Designing a minibinder against a DUF4277 domain-containing protein

The target is a DUF4277 domain-containing protein from Cyanophyceae.

Target sequence: MAHLPQQIISERIDDVVLLLEVMKKMGLPEILNQYLPRHWKQEGLDWGWVACIWLSYIISQGDHRKVRVREWVEQRHYTIEQVCGIKIRETDFTDDRLGILLKRLSKPETWK

Starting binder sequence: SREEERERLYKFAIPRLLELIRNFFFRLKEAEDREDDGEGEEREEKIMERFREALKSVLRELAEVLEAA

Structure prediction before any mutation:
């Protein structure tokens, strides 16, 4: 079986499609959902996918700030939905939504 | 064997990835809450960059394992 050269894999990891395929294939959204359960009445994208897509932004753009994530996702909406097999709502990546996620991820009890 | 090496990578790489993700968001929240001067902001940017590179490194290793599967 042929291995992809490590340099080619490394160069492609900054590609949003590759990042999301890797995260999906390893089950990272599902793992994160275990730490970030949605309230049963809560609508919108599962927190695991919100986190994974936000991480993909951070890695691909070299920017850890929240303010530009929504526009970045909107520009790539179709691609992200196709690769991940999900539906993205207009409000899934607002600054308020990411602020809630950050608050949850920053609590030690979330990770026990 | 190759199978055993893959199992060891998953066994150790996924917990390490989760720890990096947790630590990254802990640091990000600290940076958000902080009243900052220019020097504190520069230090935080360097820490965040090192974290991004560590995260990319772990994801690179996992991508190689997944491509071989």
């Amino acid at each position: 079986m042929a291995h992809l050269p490590q340099q080619i894999i490394s160069e492609r990891i900054d590609d949003v499609v590759l990042l999301l395929e890797v995260m999906k294939k390893m089950g990272l959204p599902e793992i994160l959902n275990q730490y970030l359960p949605r309230h049963w009445k809560q609508e919108g994208l599962d927190w695991g996918w919100v986190a994974c897509i936000w991480l993909s932004y951070i890695i691909s753009q070299g920017d850890h700030r929240k303010v530009r994530v929504r526009e970045w996702v909107e520009q790539r909406h179709y691609t992200i939905e196709q690769v991940c097999g999900i539906k993205i709502r207009e409000t899934d990546f607002t600054d308020d939504r990411l602020g809630i996620l950050l608050k949850r991820l920053s609590k030690p009890e979330t990770w026990k | 064997s190759r199978e055993e090496e893959r199992e060891r990578l998953y066994k150790f790489a996924i917990p390490r990835l989760l720890e990096l993700i947790r630590n990254f968001f802990f640091r990000l929240k600290e940076a958000e809450d902080r009243e900052d001067d220019g020097e504190g902001e520069e230090r935080e940017e360097k820490i965040m960059e090192r974290f991004r590179e560590a995260l990319k490194s772990v994801l690179r290793e996992l991508a190689e394992v997944l491509e071989a599967a």

All structures here are modelled, and every effect comes from comparing predicted interfaces, not from measurement.

1. Glu67, in the binder's second helix, has no lasting contact with the target. What does Glu67→Ala do? Prediction: The replacement impairs binding in the model, so the starting design remains the parent, the best design so far and the basis for the next step. Alanine only grazes target Ile9, and the contacts do not explain the loss.

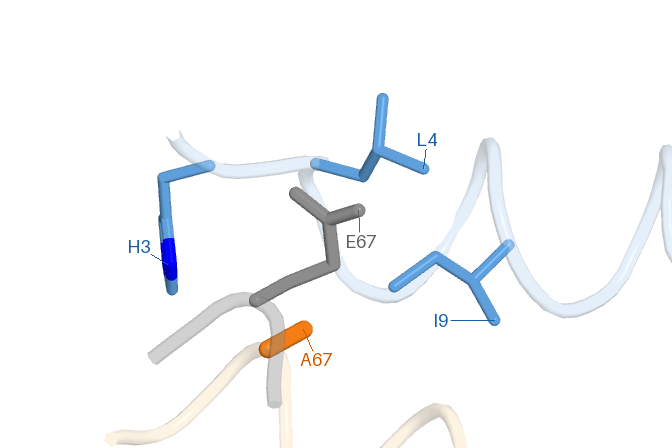
Glu67→Ala, with the old side chain in gray, the new one in orange, and target His3, Leu4 and Ile9 in blue. In every panel, a dashed line is a polar contact in that particular model; the discussion ignores those that don't recur across predictions.

2. Ser57, on the same helix, also lacks a steady partner on the target. How does Ser57→Ala fare? Prediction: This design is less likely to bind, by the model, and serine stays. Alanine makes no steady contact either. It generally favors helices, but that brings no net benefit here, and the cause of the loss is unclear.

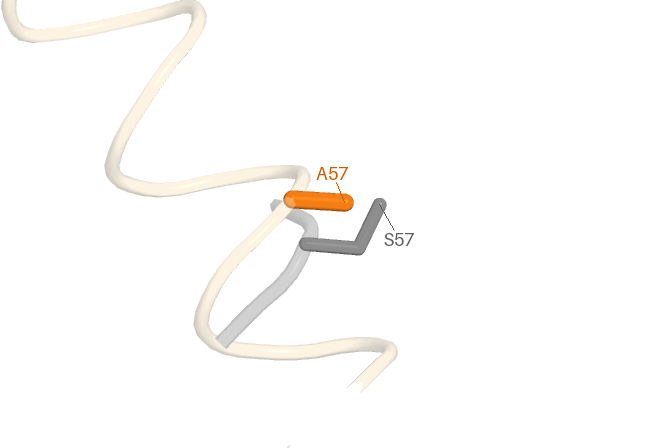
Ser57→Ala, with no target residue near enough to be drawn.

3. Phe25, in the binder's first helix, sits against target Trp54, Leu55, Leu102 and Leu105. What follows from Phe25→Ile? Prediction: A large predicted loss, and the parent is kept. The model can no longer place the binder with confidence. Isoleucine is hydrophobic too, but it is smaller and probably cannot fill the space that the flat ring occupies.

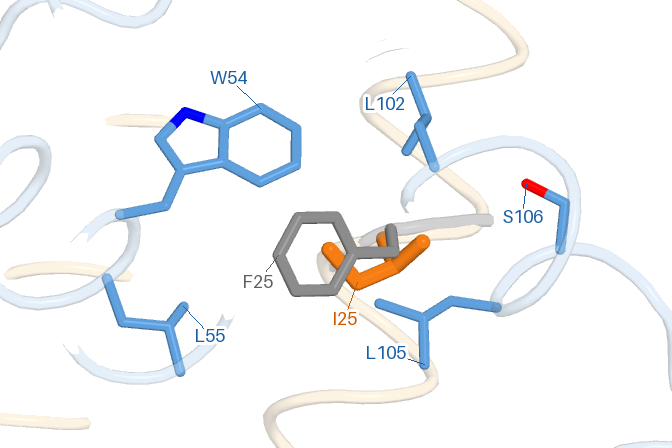
Phe25→Ile among target Trp54, Leu55, Leu102, Leu105 and Ser106.

4. One turn along, binder Leu28 rests on target Trp54, His64 and Leu102. What is the effect of Leu28→Ala? Prediction: It is predicted to be damaging, so leucine is retained. Alanine just brushes target Leu102. Elsewhere, binder Phe25 picks up target Ile58, while binder Leu55 loses target Ile59. A methyl group likely leaves this largely nonpolar patch poorly covered.

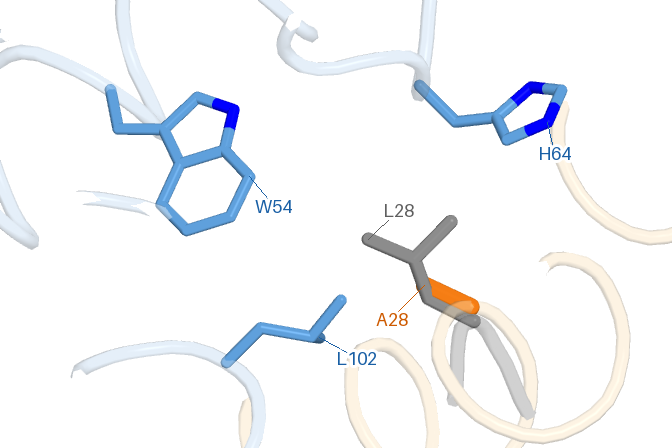
Leu28→Ala beside target Trp54, His64 and Leu102.

5. Arg2, at the start of the binder's first helix, does not consistently touch the target. Does Arg2→Leu matter? Prediction: The replacement is predicted to impair binding and is dropped. Leucine finds no regular partner either, so the interface offers no explanation.

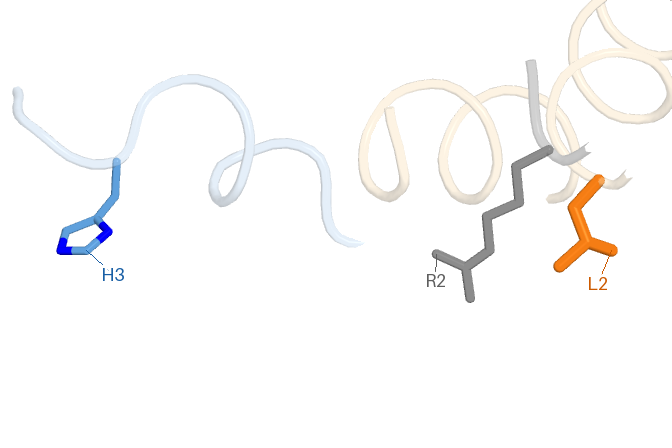
Arg2→Leu, shown with target His3.

6. Binder Arg22, in the first helix, lies against target Trp111, and binder Leu55, in the second, against target Ile59. What happens with Arg22→Phe + Leu55→Met? Prediction: The pair is predicted to be advantageous, and this design becomes the parent. Phe22 covers target Ser106, Pro108 and Trp111, while Met55 stays on Ile59. Binder Leu18 and Ile21 now reach Trp111 too, and Leu18 adds target Tyr35. In exchange, Ile21 leaves target Leu28, and binder Phe26 eases off target Leu105 and Ser106. An aromatic ring plausibly suits a proline and tryptophan surface better than a charged chain does, but this step cannot divide the credit between the replacements.

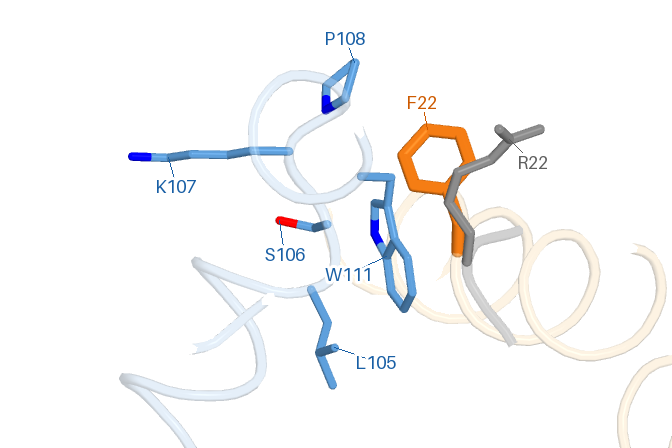
Arg22→Phe next to target Leu105, Ser106, Lys107, Pro108 and Trp111.

7. In the new parent's second helix, Met55 touches target Ile59, and Glu64 leans on target Gln6 and hydrogen-bonds to it. What should we expect from Met55→Leu + Glu64→His? Prediction: A predicted loss, so neither replacement is carried forward. Binder Leu55 still meets Ile59, but binder His64 has no stable contact. Binder Lys56 also loses Ile59, while binder Met48 gains target Asp63. The missing hydrogen bond, the loss of the flexible methionine, or both could be responsible.

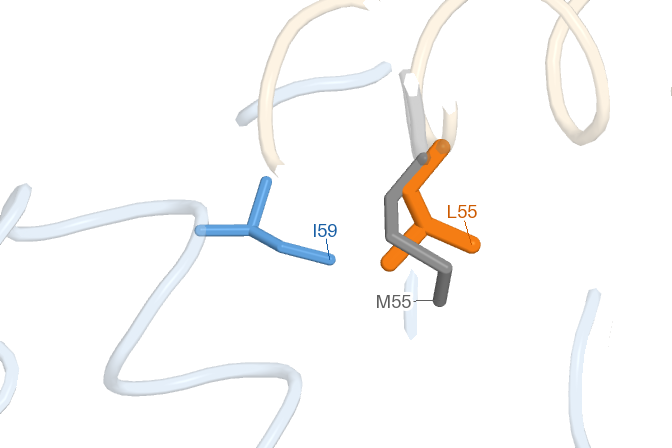
Met55→Leu beside target Ile59.

8. Tyr10, in the binder's first helix, hydrogen-bonds to the backbone of target Met26. How does the design respond to Tyr10→Arg? Prediction: The replacement is predicted to be tolerated, without displacing the parent. Arginine settles on no target residue, and binder Lys29 loses touch with target Leu102. The tyrosine's hydrogen bond seems to contribute little.

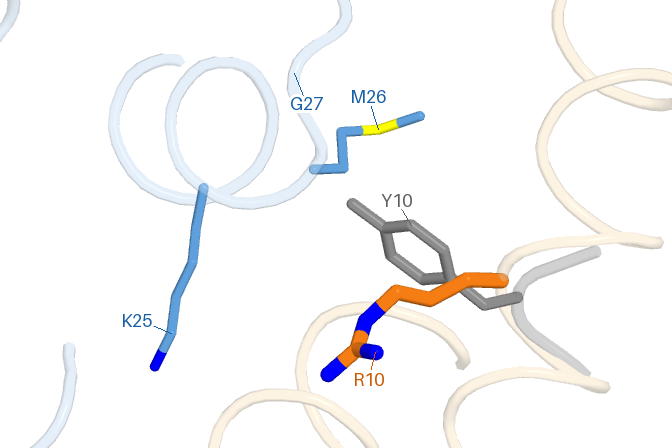
Tyr10→Arg near target Lys25, Met26 and Gly27.

9. On the same helix, Ile14 contacts target Met26 and Ile31, and Phe25 contacts target Trp54, Leu55, Leu102, Leu105 and Ser106. What comes of Ile14→Leu + Phe25→Leu? Prediction: The design is far less likely to bind, by the model, and is set aside. No reliable bound arrangement emerges. Given step 3, removal of the ring at position 25 is the likelier cause, although Ile14→Leu may contribute.

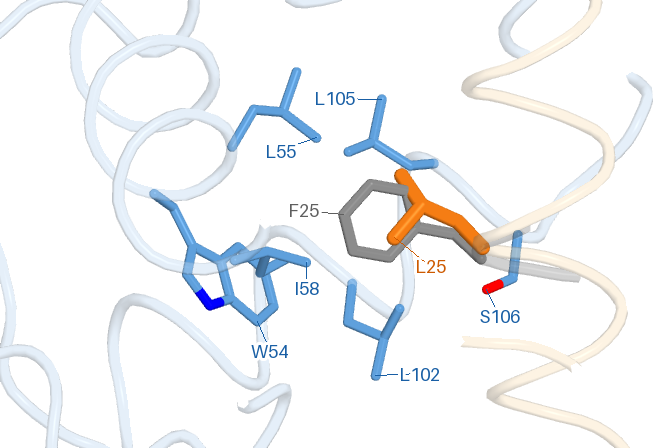
Phe25→Leu among target Trp54, Leu55, Ile58, Leu102, Leu105 and Ser106.

10. In the current parent, binder Glu67 lies against target His3 and hydrogen-bonds to the backbone of His3 and Leu4. What does Glu67→Val change? Prediction: Predicted binding stays about level, and the parent stands. Valine trades those contacts for packing against target Ile9, and binder Phe25 loses target Ser106. Hydrogen bonds so near the target's N-terminus may be worth little, since chain ends are often mobile.

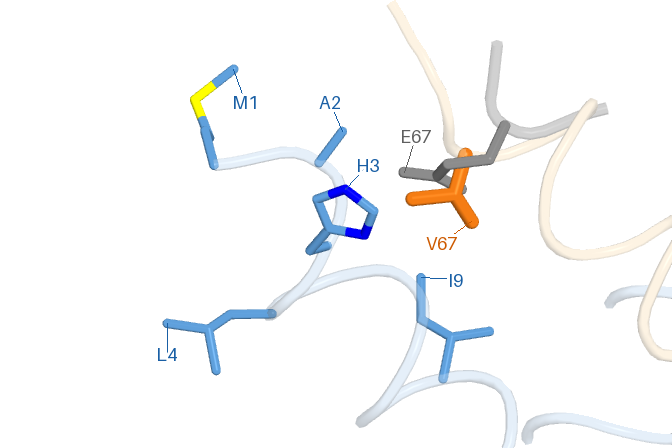
Glu67→Val with target Met1, Ala2, His3, Leu4 and Ile9.

11. Binder Phe22 spans target Ser106, Pro108 and Trp111. Where does Phe22→Ile lead? Prediction: It is predicted to be severely damaging, and phenylalanine stays. Isoleucine holds on to Trp111 alone. Binder Leu18 and Ile21 lose that tryptophan, and binder Phe25 loses Ser106. Binder Phe26 takes up target Ser106, Lys107 and Pro108, without making up the difference. The broad ring at position 22 appears both to cover this surface and to help seat its neighbors.

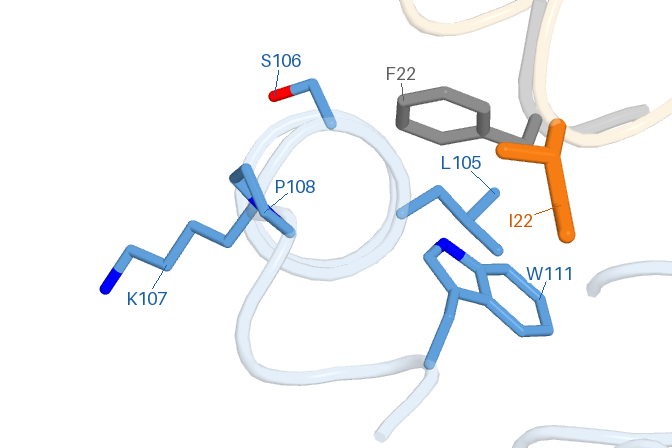
Phe22→Ile next to target Leu105, Ser106, Lys107, Pro108 and Trp111.

12. Binder Glu67 reaches the backbone of target His3 and Leu4. What about Glu67→Asp, which puts the same charge on a shorter chain? Prediction: The model finds it neutral, so the parent is unchanged. Aspartate has no persistent contact. Binder Met48 gains target Asp63, and binder Glu44 loses target His64. As in step 10, the hydrogen bonds look dispensable, which leaves the loss with alanine, in an earlier parent, unexplained.

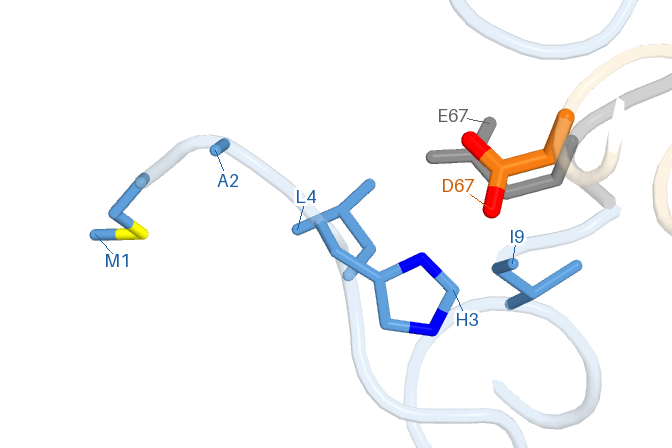
Glu67→Asp with target Met1, Ala2, His3, Leu4 and Ile9.

13. Phe26, in the parent's first helix, only skims target Ser106. Does Phe26→Trp make a difference? Prediction: The larger ring is predicted to be tolerated, but it is not adopted. Tryptophan skims Ser106 just as lightly, and binder Met48 gains target Asp63. The extra ring area apparently finds nothing more to cover.

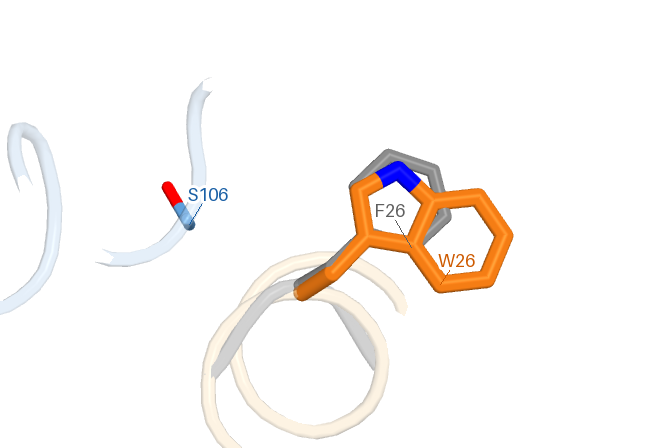
Phe26→Trp beside target Ser106.

14. Binder Leu18, also in the first helix, meets target Ile31, Tyr35 and Trp111, while binder Phe22 meets target Ser106, Pro108 and Trp111. How does Leu18→Met + Phe22→Tyr compare? Prediction: The design is about as likely to bind as the parent, by the model, and the parent is kept. Both new residues preserve the old contacts, and methionine adds target Leu32. Binder Met48 gains target Asp63, while binder Phe25 loses Ser106. Set beside step 11, this suggests that position 22 needs a ring and has room for a hydroxyl, though the paired replacements could mask each other's effects.

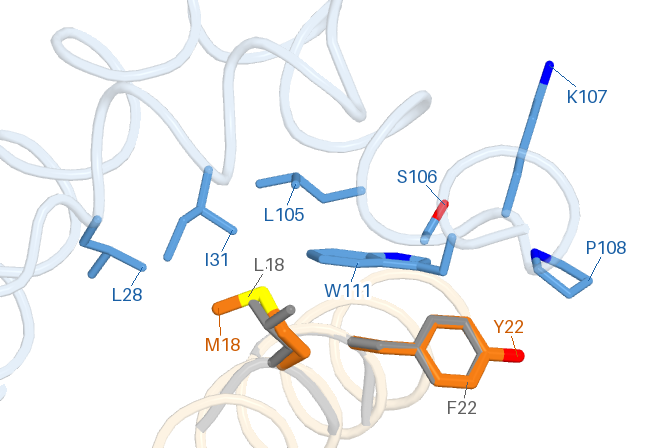
Leu18→Met + Phe22→Tyr with target Leu28, Ile31, Leu105, Ser106, Lys107, Pro108 and Trp111.

15. Phe24, in the binder's first helix, rests against target Ile58. What is the result of Phe24→Tyr? Prediction: The replacement is predicted to improve binding, and this design becomes the parent. Tyrosine rests on the same Ile58 and no new contact appears, so the contacts do not account for the gain. One possibility is that the hydroxyl suits a partly water-exposed spot while the ring preserves the packing.

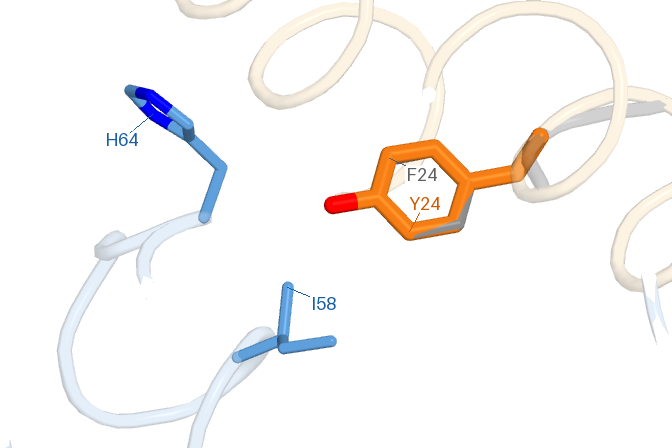
Phe24→Tyr near target Ile58 and His64.

16. Binder Phe26 still makes only glancing contact with target Ser106. What does Phe26→Ile bring? Prediction: A predicted loss, so Phe26 remains. Isoleucine sits more firmly on Ser106, binder Phe22 gains target Tyr35, and binder Met48 gains target Ile58. However, binder Leu18 loses target Tyr35 and Trp111, and binder Ile21 loses Trp111 as well. Since tryptophan is tolerated here, an aromatic residue may support the neighboring packing in a way that β-branched isoleucine does not.

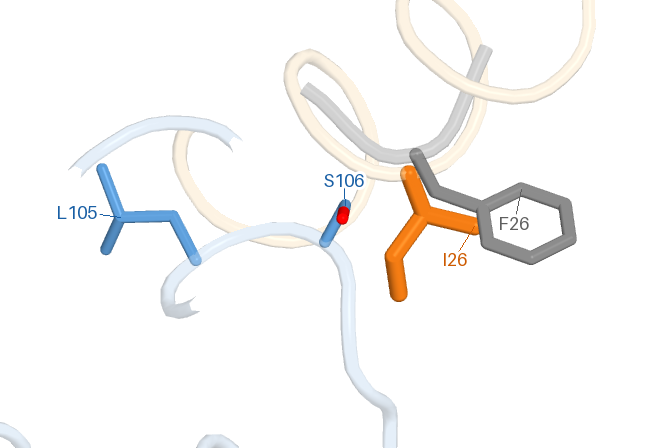
Phe26→Ile beside target Leu105 and Ser106.

17. Ala69, just beyond the binder's second helix, has no steady contact with the target. What is the effect of Ala69→Gln? Prediction: Modelled binding is essentially unchanged, and the parent stays. Glutamine does not engage the target either, which probably explains the indifference. Elsewhere, binder Met48 takes over from binder Tyr24 on target Ile58.

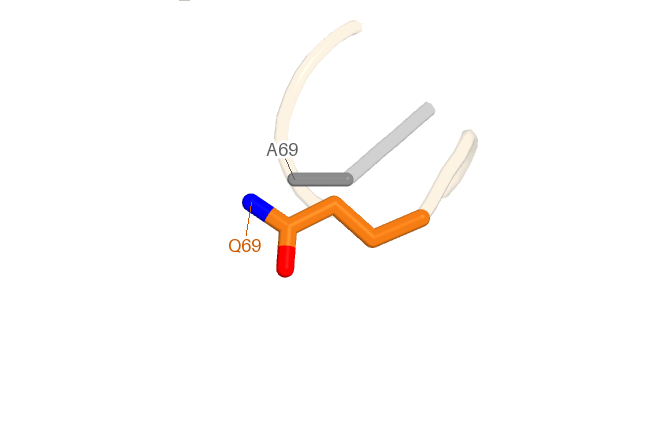
Ala69→Gln, with no target residue close enough to show.

18. In the binder's second helix, Lys56 touches target Ile59 and Leu62 touches target Met26. How does Lys56→Arg + Leu62→Tyr fare? Prediction: The pair is predicted to be tolerated and is not carried forward. Arginine shifts to target Ile13 and Asp14, forming a salt bridge with the aspartate. Tyrosine stays on Met26, and binder Leu17 loses target Leu28. The salt bridge may do little more than repay the cost of removing water from its charges, although neither replacement is tested alone.

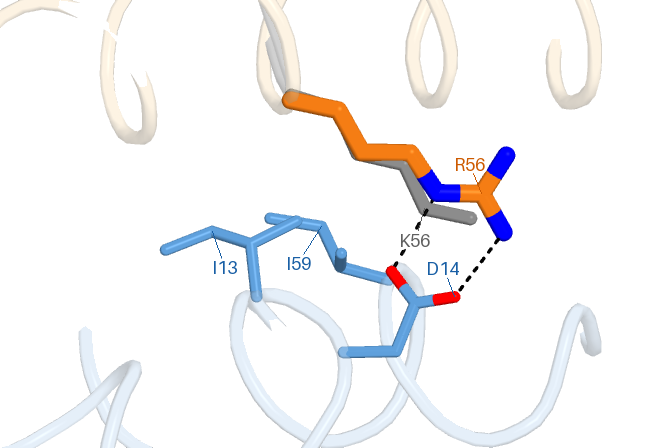
Lys56→Arg near target Ile13, Asp14 and Ile59.

The best design overall comes from step 15 and carries Arg22→Phe + Phe24→Tyr + Leu55→Met. Its interface is modelled with confidence, and it is predicted to be more likely to bind than the starting design.

Final binder sequence: SREEERERLYKFAIPRLLELIFNYFFRLKEAEDREDDGEGEEREEKIMERFREAMKSVLRELAEVLEAA

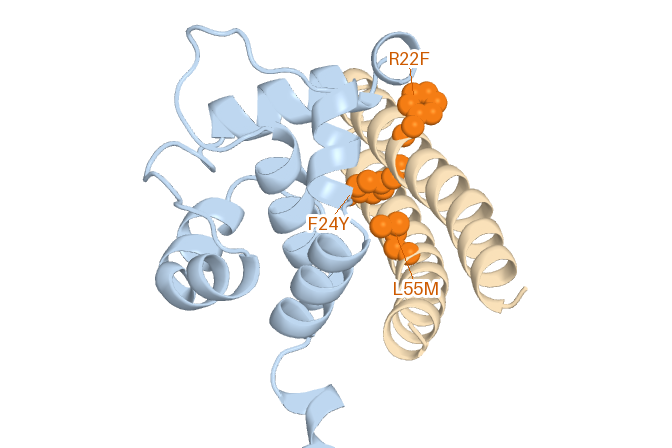
The whole final complex, with the target in pale blue, the binder in pale orange, and the side chains that differ from the start as orange spheres.

What, then, does this target want from a binder? The predictions favor a broad hydrophobic face anchored by aromatic rings on the first helix. Binder Phe25 sits among target Trp54, Leu55, Leu102 and Leu105, and binder Phe22 covers target Ser106, Pro108 and Trp111. Tyrosine is acceptable at position 22, at least alongside Met18. Around these anchors, binder Leu18 and Ile21 supply nonpolar packing against Trp111. The model also prefers tyrosine to phenylalanine at binder position 24, an aromatic residue to isoleucine at 26, and leucine to alanine at 28.

The second helix extends the nonpolar face, with binder Phe51 on target Leu55 and Ile58, binder Met55 on target Ile59, and binder Leu62 and Leu66 on target Met26. Polar contacts at binder positions 10 and 67 appear dispensable, and the design with an added salt bridge from position 56 shows no predicted gain. Above all, the predictions argue against swapping the rings at 22 and 25 for smaller aliphatic side chains. They also caution against assuming that a residue without target contacts is free to change, since replacements at binder positions 2, 57 and 67 of the starting design each give a predicted loss.